The target is a TonB C-terminal domain-containing protein from Bacteroidota.

Target sequence: MNPDLPVVMVVARDGSRSMFAAAEHSYLREEISKGIPFPDFARICHLEGVVNVRISTDCDGQVTVSDSTGSHPGLLGYVTDCLNSMVLRAEDSKSRDYKLMLKFTMY

Starting nanobody, numbered sequentially along its chain: QVQLQESGGGLVQAGGSLRLSCKASGILSPNTLMTWYRQAPGKERELVALINSSGNSTTVDSVKGRFTISRDNVQNTVYLEMNNLKPEDTAVYYCNAHDFRYRISYWGQGTQVTVSS

Every structure and binding outcome here is computed, and none comes from an experiment.

The first design makes L50W+T58Q+R103L, two replacements in CDR2 and one in CDR3. The starting nanobody has no reliable pose, so the old residues have no assignable contacts. The variant's predicted interaction loses strength against the start. It also lacks a reliable pose, leaving the loss unexplained, and the start remains the incumbent, the best design so far.

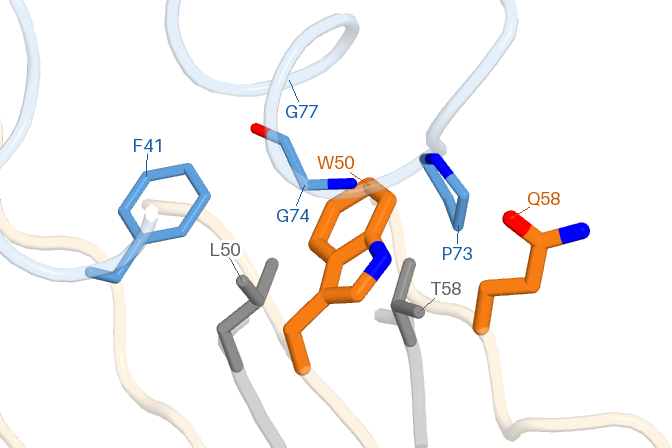
L50W+T58Q near target Phe41, Pro73 and Gly74, with old side chains gray, new ones orange and target residues blue. The close-ups each come from a single predicted structure, whose polar contacts are dashed; the text counts only contacts that most of the models share.

Next comes S53M, at a CDR2 serine whose contacts are likewise unknown. With it, the binder is predicted to grip the target worse. No dependable pose emerges to show why.

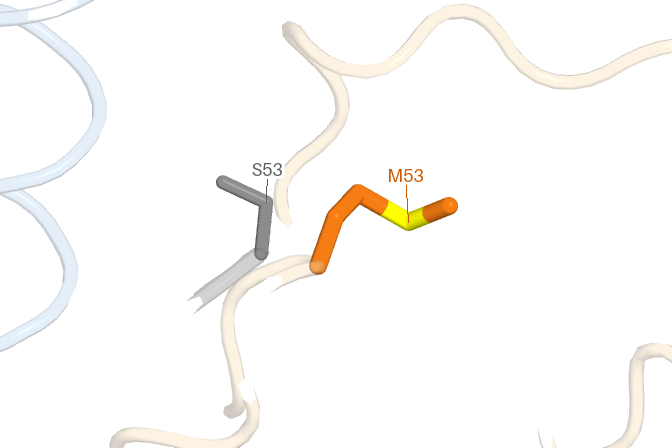
S53M, with the old binder laid onto the new pose.

Consider N56I+T58I+F100V+I104V, which changes two CDR2 and two CDR3 residues of the still unplaced nanobody. It improves predicted binding greatly and becomes the incumbent. Binder Ile58 rests on target Pro73 and Gly74, and binder Val100 on target Tyr78, Asp81 and Cys82. Binder Ile56 grazes target Pro73, while binder Val104 has no lasting contact. Compact nonpolar side chains may suit this helical surface, though no single replacement can take the credit.

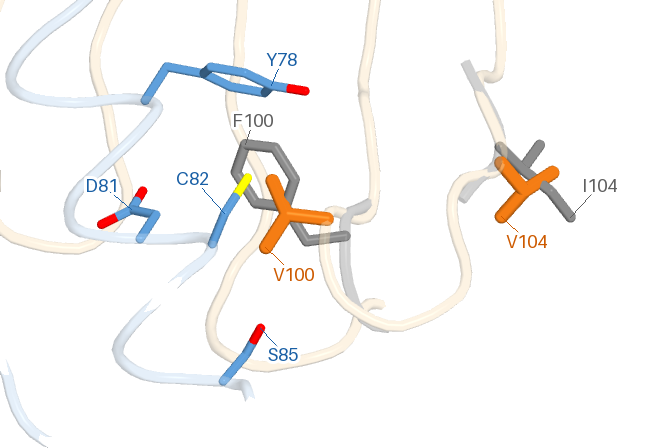
F100V+I104V with target Tyr78, Asp81, Cys82 and Ser85.

In L33I+S53M+S54G, the old CDR1 leucine lies against target Phe41 and Tyr78. Binder Ser53 hydrogen-bonds to target Asp81 through backbone and side chain, and binder Ser54 brushes the same aspartate. The combination seems to hurt modelled binding badly. The pose becomes uncertain, perhaps because both hydroxyls near that carboxylate disappear.

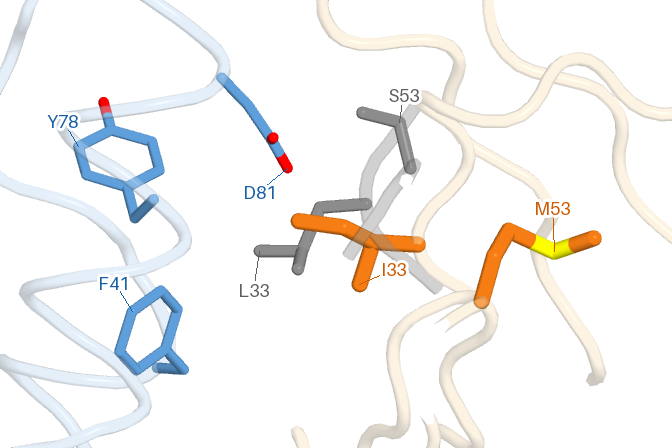
L33I+S53M with target Phe41, Tyr78 and Asp81.

L33I+N52L+S53M repeats two of those replacements and also changes CDR2 Asn52, which touches and hydrogen-bonds to target Gly77 and Asp81. The predicted interaction gains strength, making this the incumbent. In a shifted pose, binder Ile33 keeps both aromatic partners, binder Leu52 meets target Gly77 and Tyr78, and framework Tyr37 reaches target Cys45, although binder Leu50 and Val100 shed some contacts. Binder Met53 retains the backbone bond to target Asp81, and binder Ser54 now bonds to it through both backbone and hydroxyl, plausibly making up for the polar side chains removed.

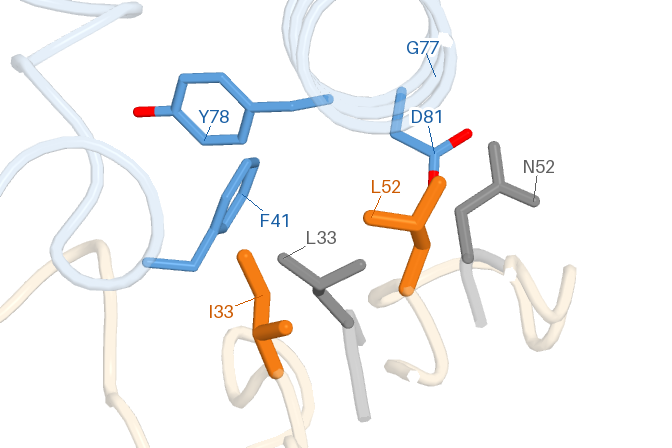
N52L+L33I with target Phe41, Gly77, Tyr78 and Asp81.

S54G alone removes the side chain of that serine bonded to target Asp81. With it, the binder is expected to grip far worse. No trustworthy pose remains, suggesting that the hydroxyl anchors CDR2, or that glycine leaves the loop too flexible.

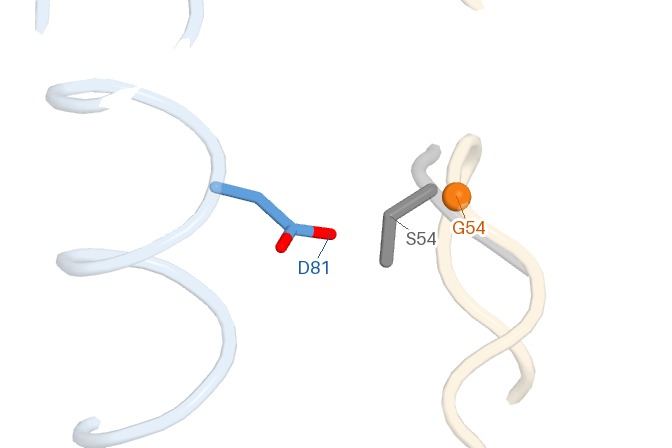
S54G laid onto the earlier pose, beside target Asp81.

Take L52A+S54N+I58S, all in CDR2, where the leucine contacts target Gly77 and Tyr78, the serine target Asp81, and the isoleucine target Pro73 and Gly74. It worsens computed binding sharply. The binder cannot be placed with confidence, possibly because two nonpolar contacts shrink while a hydrogen-bond donor changes shape.

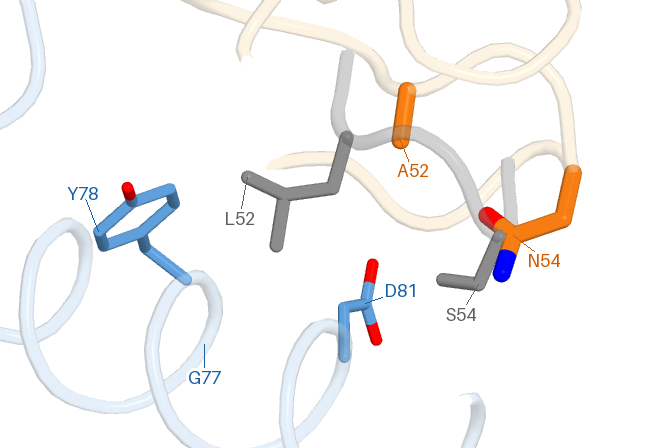
L52A+S54N laid onto the earlier pose, with target Gly77, Tyr78 and Asp81.

I58W+V100W+R103V changes the same isoleucine and two CDR3 residues: the valine touching target Pro37 and Tyr78, and the arginine touching that proline. In the prediction, this seems to hurt binding greatly. Binder Trp58 meets target His72 and Pro73, binder Trp100 meets target Tyr78 and Cys82, and binder Val103 finds no stable partner. Binder Met53 and Ser54 lose their backbone bonds to target Asp81, so the bulky rings may be prying CDR2 out of position.

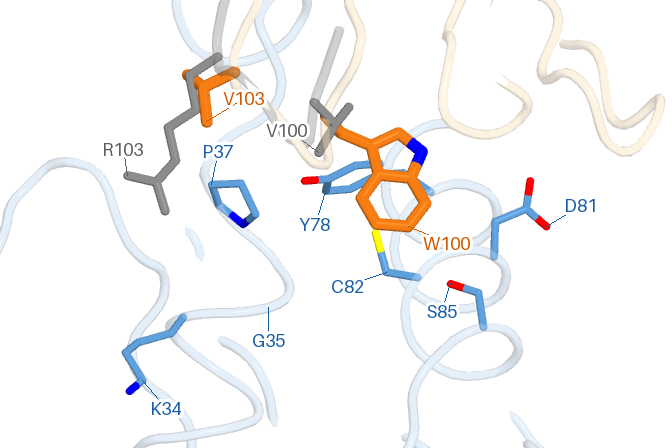
V100W+R103V with target residues including Pro37, Tyr78 and Cys82.

L52M+S54P+I56T alters the CDR2 leucine on target Gly77 and Tyr78, the serine on target Asp81, and an isoleucine now without a consistent contact. The modelled interaction loses much strength against the incumbent, and the pose is unresolved. Proline has neither a hydroxyl nor a backbone NH to donate, making it a likely contributor.

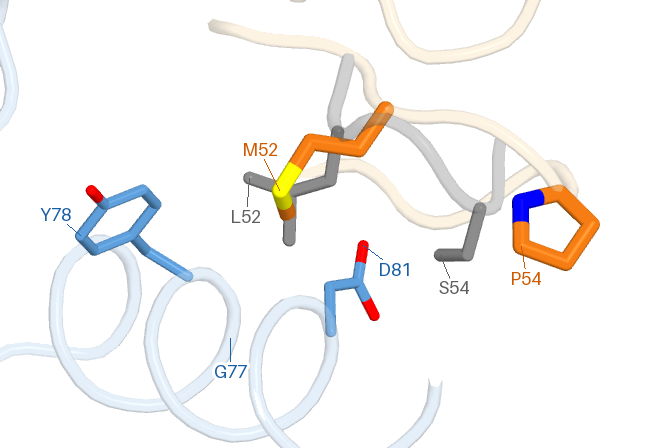
L52M+S54P laid onto the earlier pose, with target Gly77, Tyr78 and Asp81.

L28I+L52G+I58L changes a CDR1 leucine with no regular partner, plus the CDR2 pair covering target Pro73, Gly74, Gly77 and Tyr78. This binder is predicted to grip far worse. It has no settled pose; glycine probably forfeits the packing at binder position 52, but the other replacements may matter too.

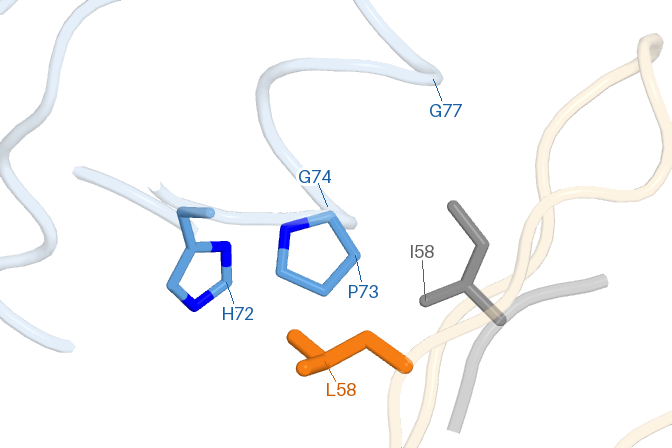
I58L with target His72, Pro73, Gly74 and Gly77.

Now consider S105E, at a CDR3 serine that hydrogen-bonds to target Asp40. It worsens predicted binding severely. The glutamate puts a negative charge beside that aspartate, and repulsion probably drives the accompanying shift in pose. Framework Tyr37 leaves target Phe41, Ile44 and Cys45, and new contacts from binder Leu47 and Ile58 apparently fail to compensate.

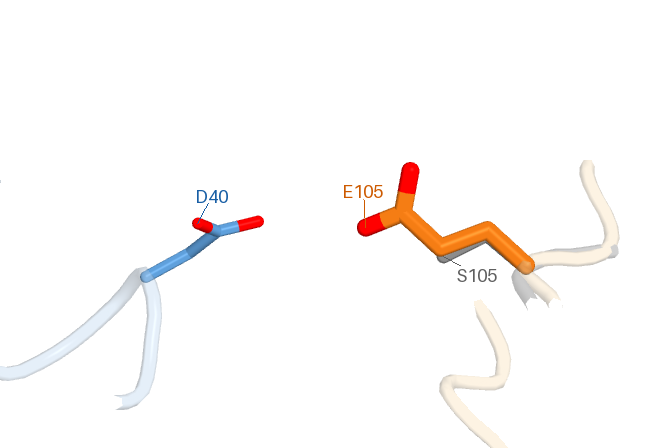
S105E beside target Asp40, with the old binder laid onto the new pose.

L52S+H98W+S105N replaces the leucine on target Gly77 and Tyr78, a CDR3 histidine on target Pro39 and Asp40, and the serine bonded to that aspartate. It seems about binding-neutral in the model, so the incumbent stays. Binder Ser52 hydrogen-bonds to target Asp81, while binder Trp98 and Asn105 both bond to target Asp40. The tryptophan also keeps the histidine's packing and reaches target Tyr78. These gains may offset the lost leucine contacts.

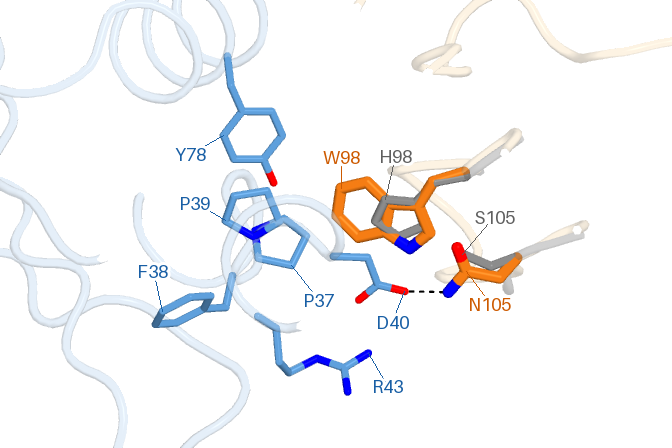
H98W+S105N with target residues including Pro39, Asp40 and Tyr78.

S54I+R103K+S105A changes the serines bonded to target Asp81 and Asp40, along with the arginine against target Pro37. The computed interaction is far weaker than the incumbent's. No clear pose survives, as might be expected when both aspartates lose a hydroxyl partner.

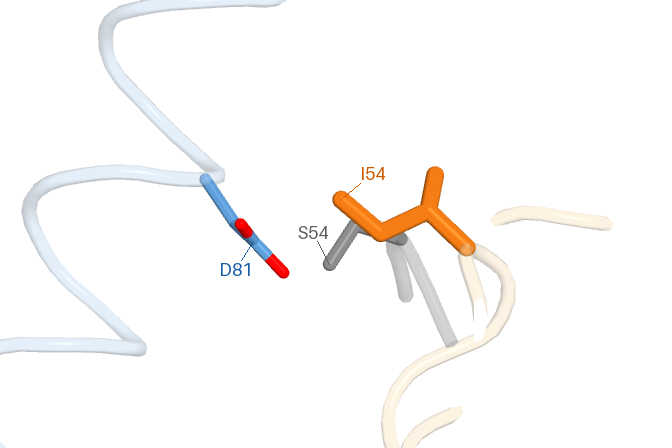
S54I laid onto the earlier pose, beside target Asp81.

L52I+S54A+V100L+R103E alters CDR2 contacts with target Gly77, Tyr78 and Asp81, and CDR3 contacts with target Pro37 and Tyr78. With these replacements, the binder's predicted grip is far worse. Its placement is uncertain; the missing hydroxyl at binder position 54 is again a suspect, though the effects cannot be separated.

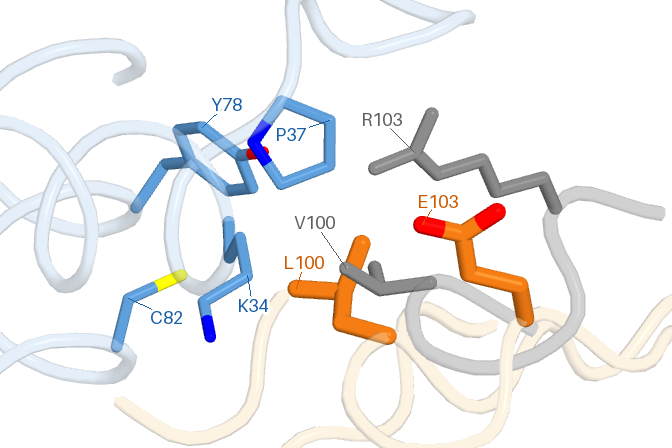
V100L+R103E with target Lys34, Pro37, Tyr78 and Cys82.

Consider Y102L, at a CDR3 tyrosine with no persistent target contact. It improves predicted binding and becomes the incumbent. The leucine has no persistent contact either, but neighboring binder Arg101 gains a hydrogen bond to the backbone of target Gly35. The benefit may be indirect, arising from how the loop sits.

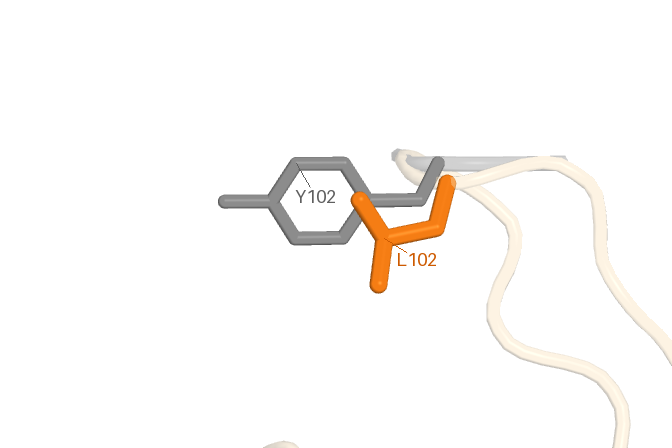
Y102L, with no target residue near enough to draw.

S54G returns on this incumbent, where the serine still holds target Asp81 through backbone and side chain. It seems to hurt modelled binding. Glycine keeps the backbone bond, but the hydroxyl bond is gone, as is the link from binder Arg101 to target Gly35. Backbone bonding alone appears to be an incomplete substitute.

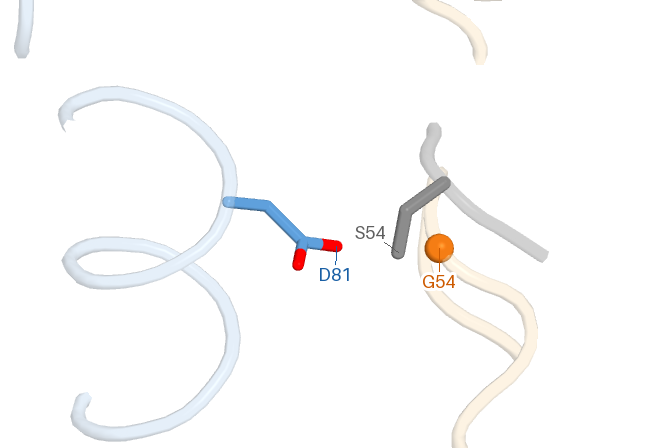
S54G beside target Asp81.

P30K+S54G+S105D replaces a CDR1 proline lacking steady contacts and the serines bonded to target Asp81 and Asp40. The predicted interaction loses a great deal of strength. Binder Gly54 only skims target Asp81, and binder Lys30 and Asp105 hold nothing consistently. The pose moves, bringing binder Asn31 to target Ser85 but pulling framework Tyr37 off its partners, probably reflecting weaker attachment at both aspartates.

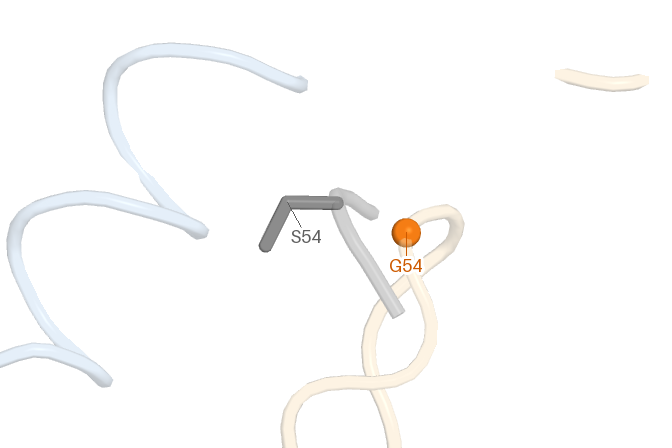
S54G, with the old binder laid onto the new pose.

S105D by itself changes the serine bonded to target Asp40. With it, the binder is expected to grip far worse. No convincing pose forms, and together with the glutamate result this points to charge repulsion at either side-chain length.

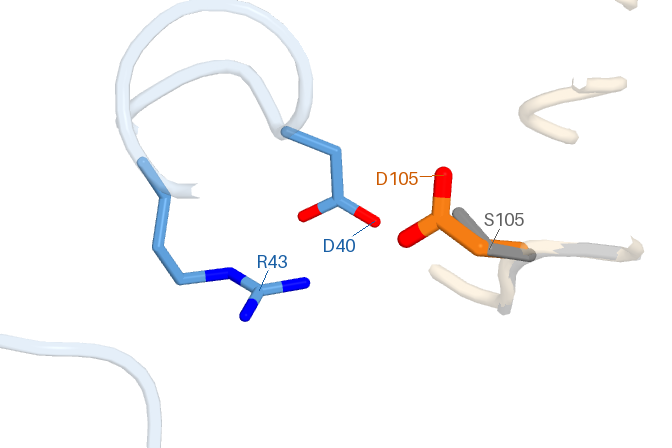
S105D laid onto the earlier pose, with target Asp40 and Arg43.

The best design overall carries L33I+N52L+S53M+N56I+T58I+F100V+Y102L+I104V. It is predicted to bind far better than the start, with moderate confidence in the interface.

Its sequence: QVQLQESGGGLVQAGGSLRLSCKASGILSPNTIMTWYRQAPGKERELVALILMSGISITVDSVKGRFTISRDNVQNTVYLEMNNLKPEDTAVYYCNAHDVRLRVSYWGQGTQVTVSS

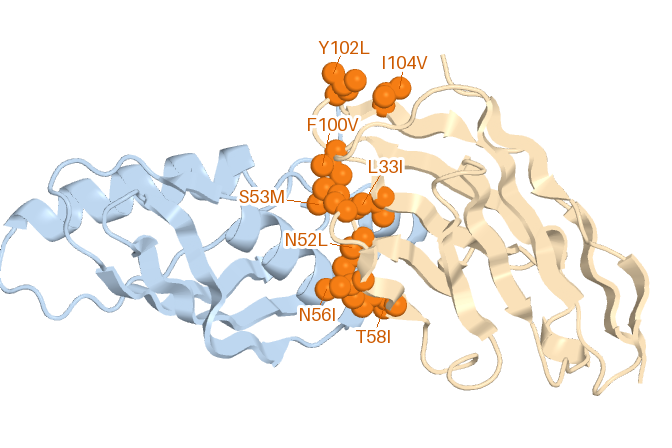
The final complex, with target pale blue, binder pale orange and side chains that differ from the start as orange spheres.

The predictions favor a binder that gives hydrogen-bond donors to two target aspartates. Target Asp81 takes the backbone of binder Met53 and both the backbone and hydroxyl of binder Ser54, and every design replacing that serine fares worse. Target Asp40 pairs with binder His98 and Ser105; tryptophan and asparagine, respectively, are tolerated there in one combination.

Around these bonds, the predictions favor medium-sized aliphatic side chains: binder Ile33, Leu50, Leu52 and Ile58 together cover target Phe41, Pro73, Gly77 and Tyr78. The binder's framework Tyr37, Leu47 and Trp107 add hydrophobic packing across target Phe41, Ile44 and Cys45. In CDR3, leucine is preferred over tyrosine at position 102, possibly because it helps binder Arg101 reach target Gly35.

Above all, the predictions argue against negative charge at binder position 105 and against losing the serine at 54. Less certainly, since these replacements come in combinations, they also disfavor alanine or glycine at binder position 52 and tryptophan at 58 and 100.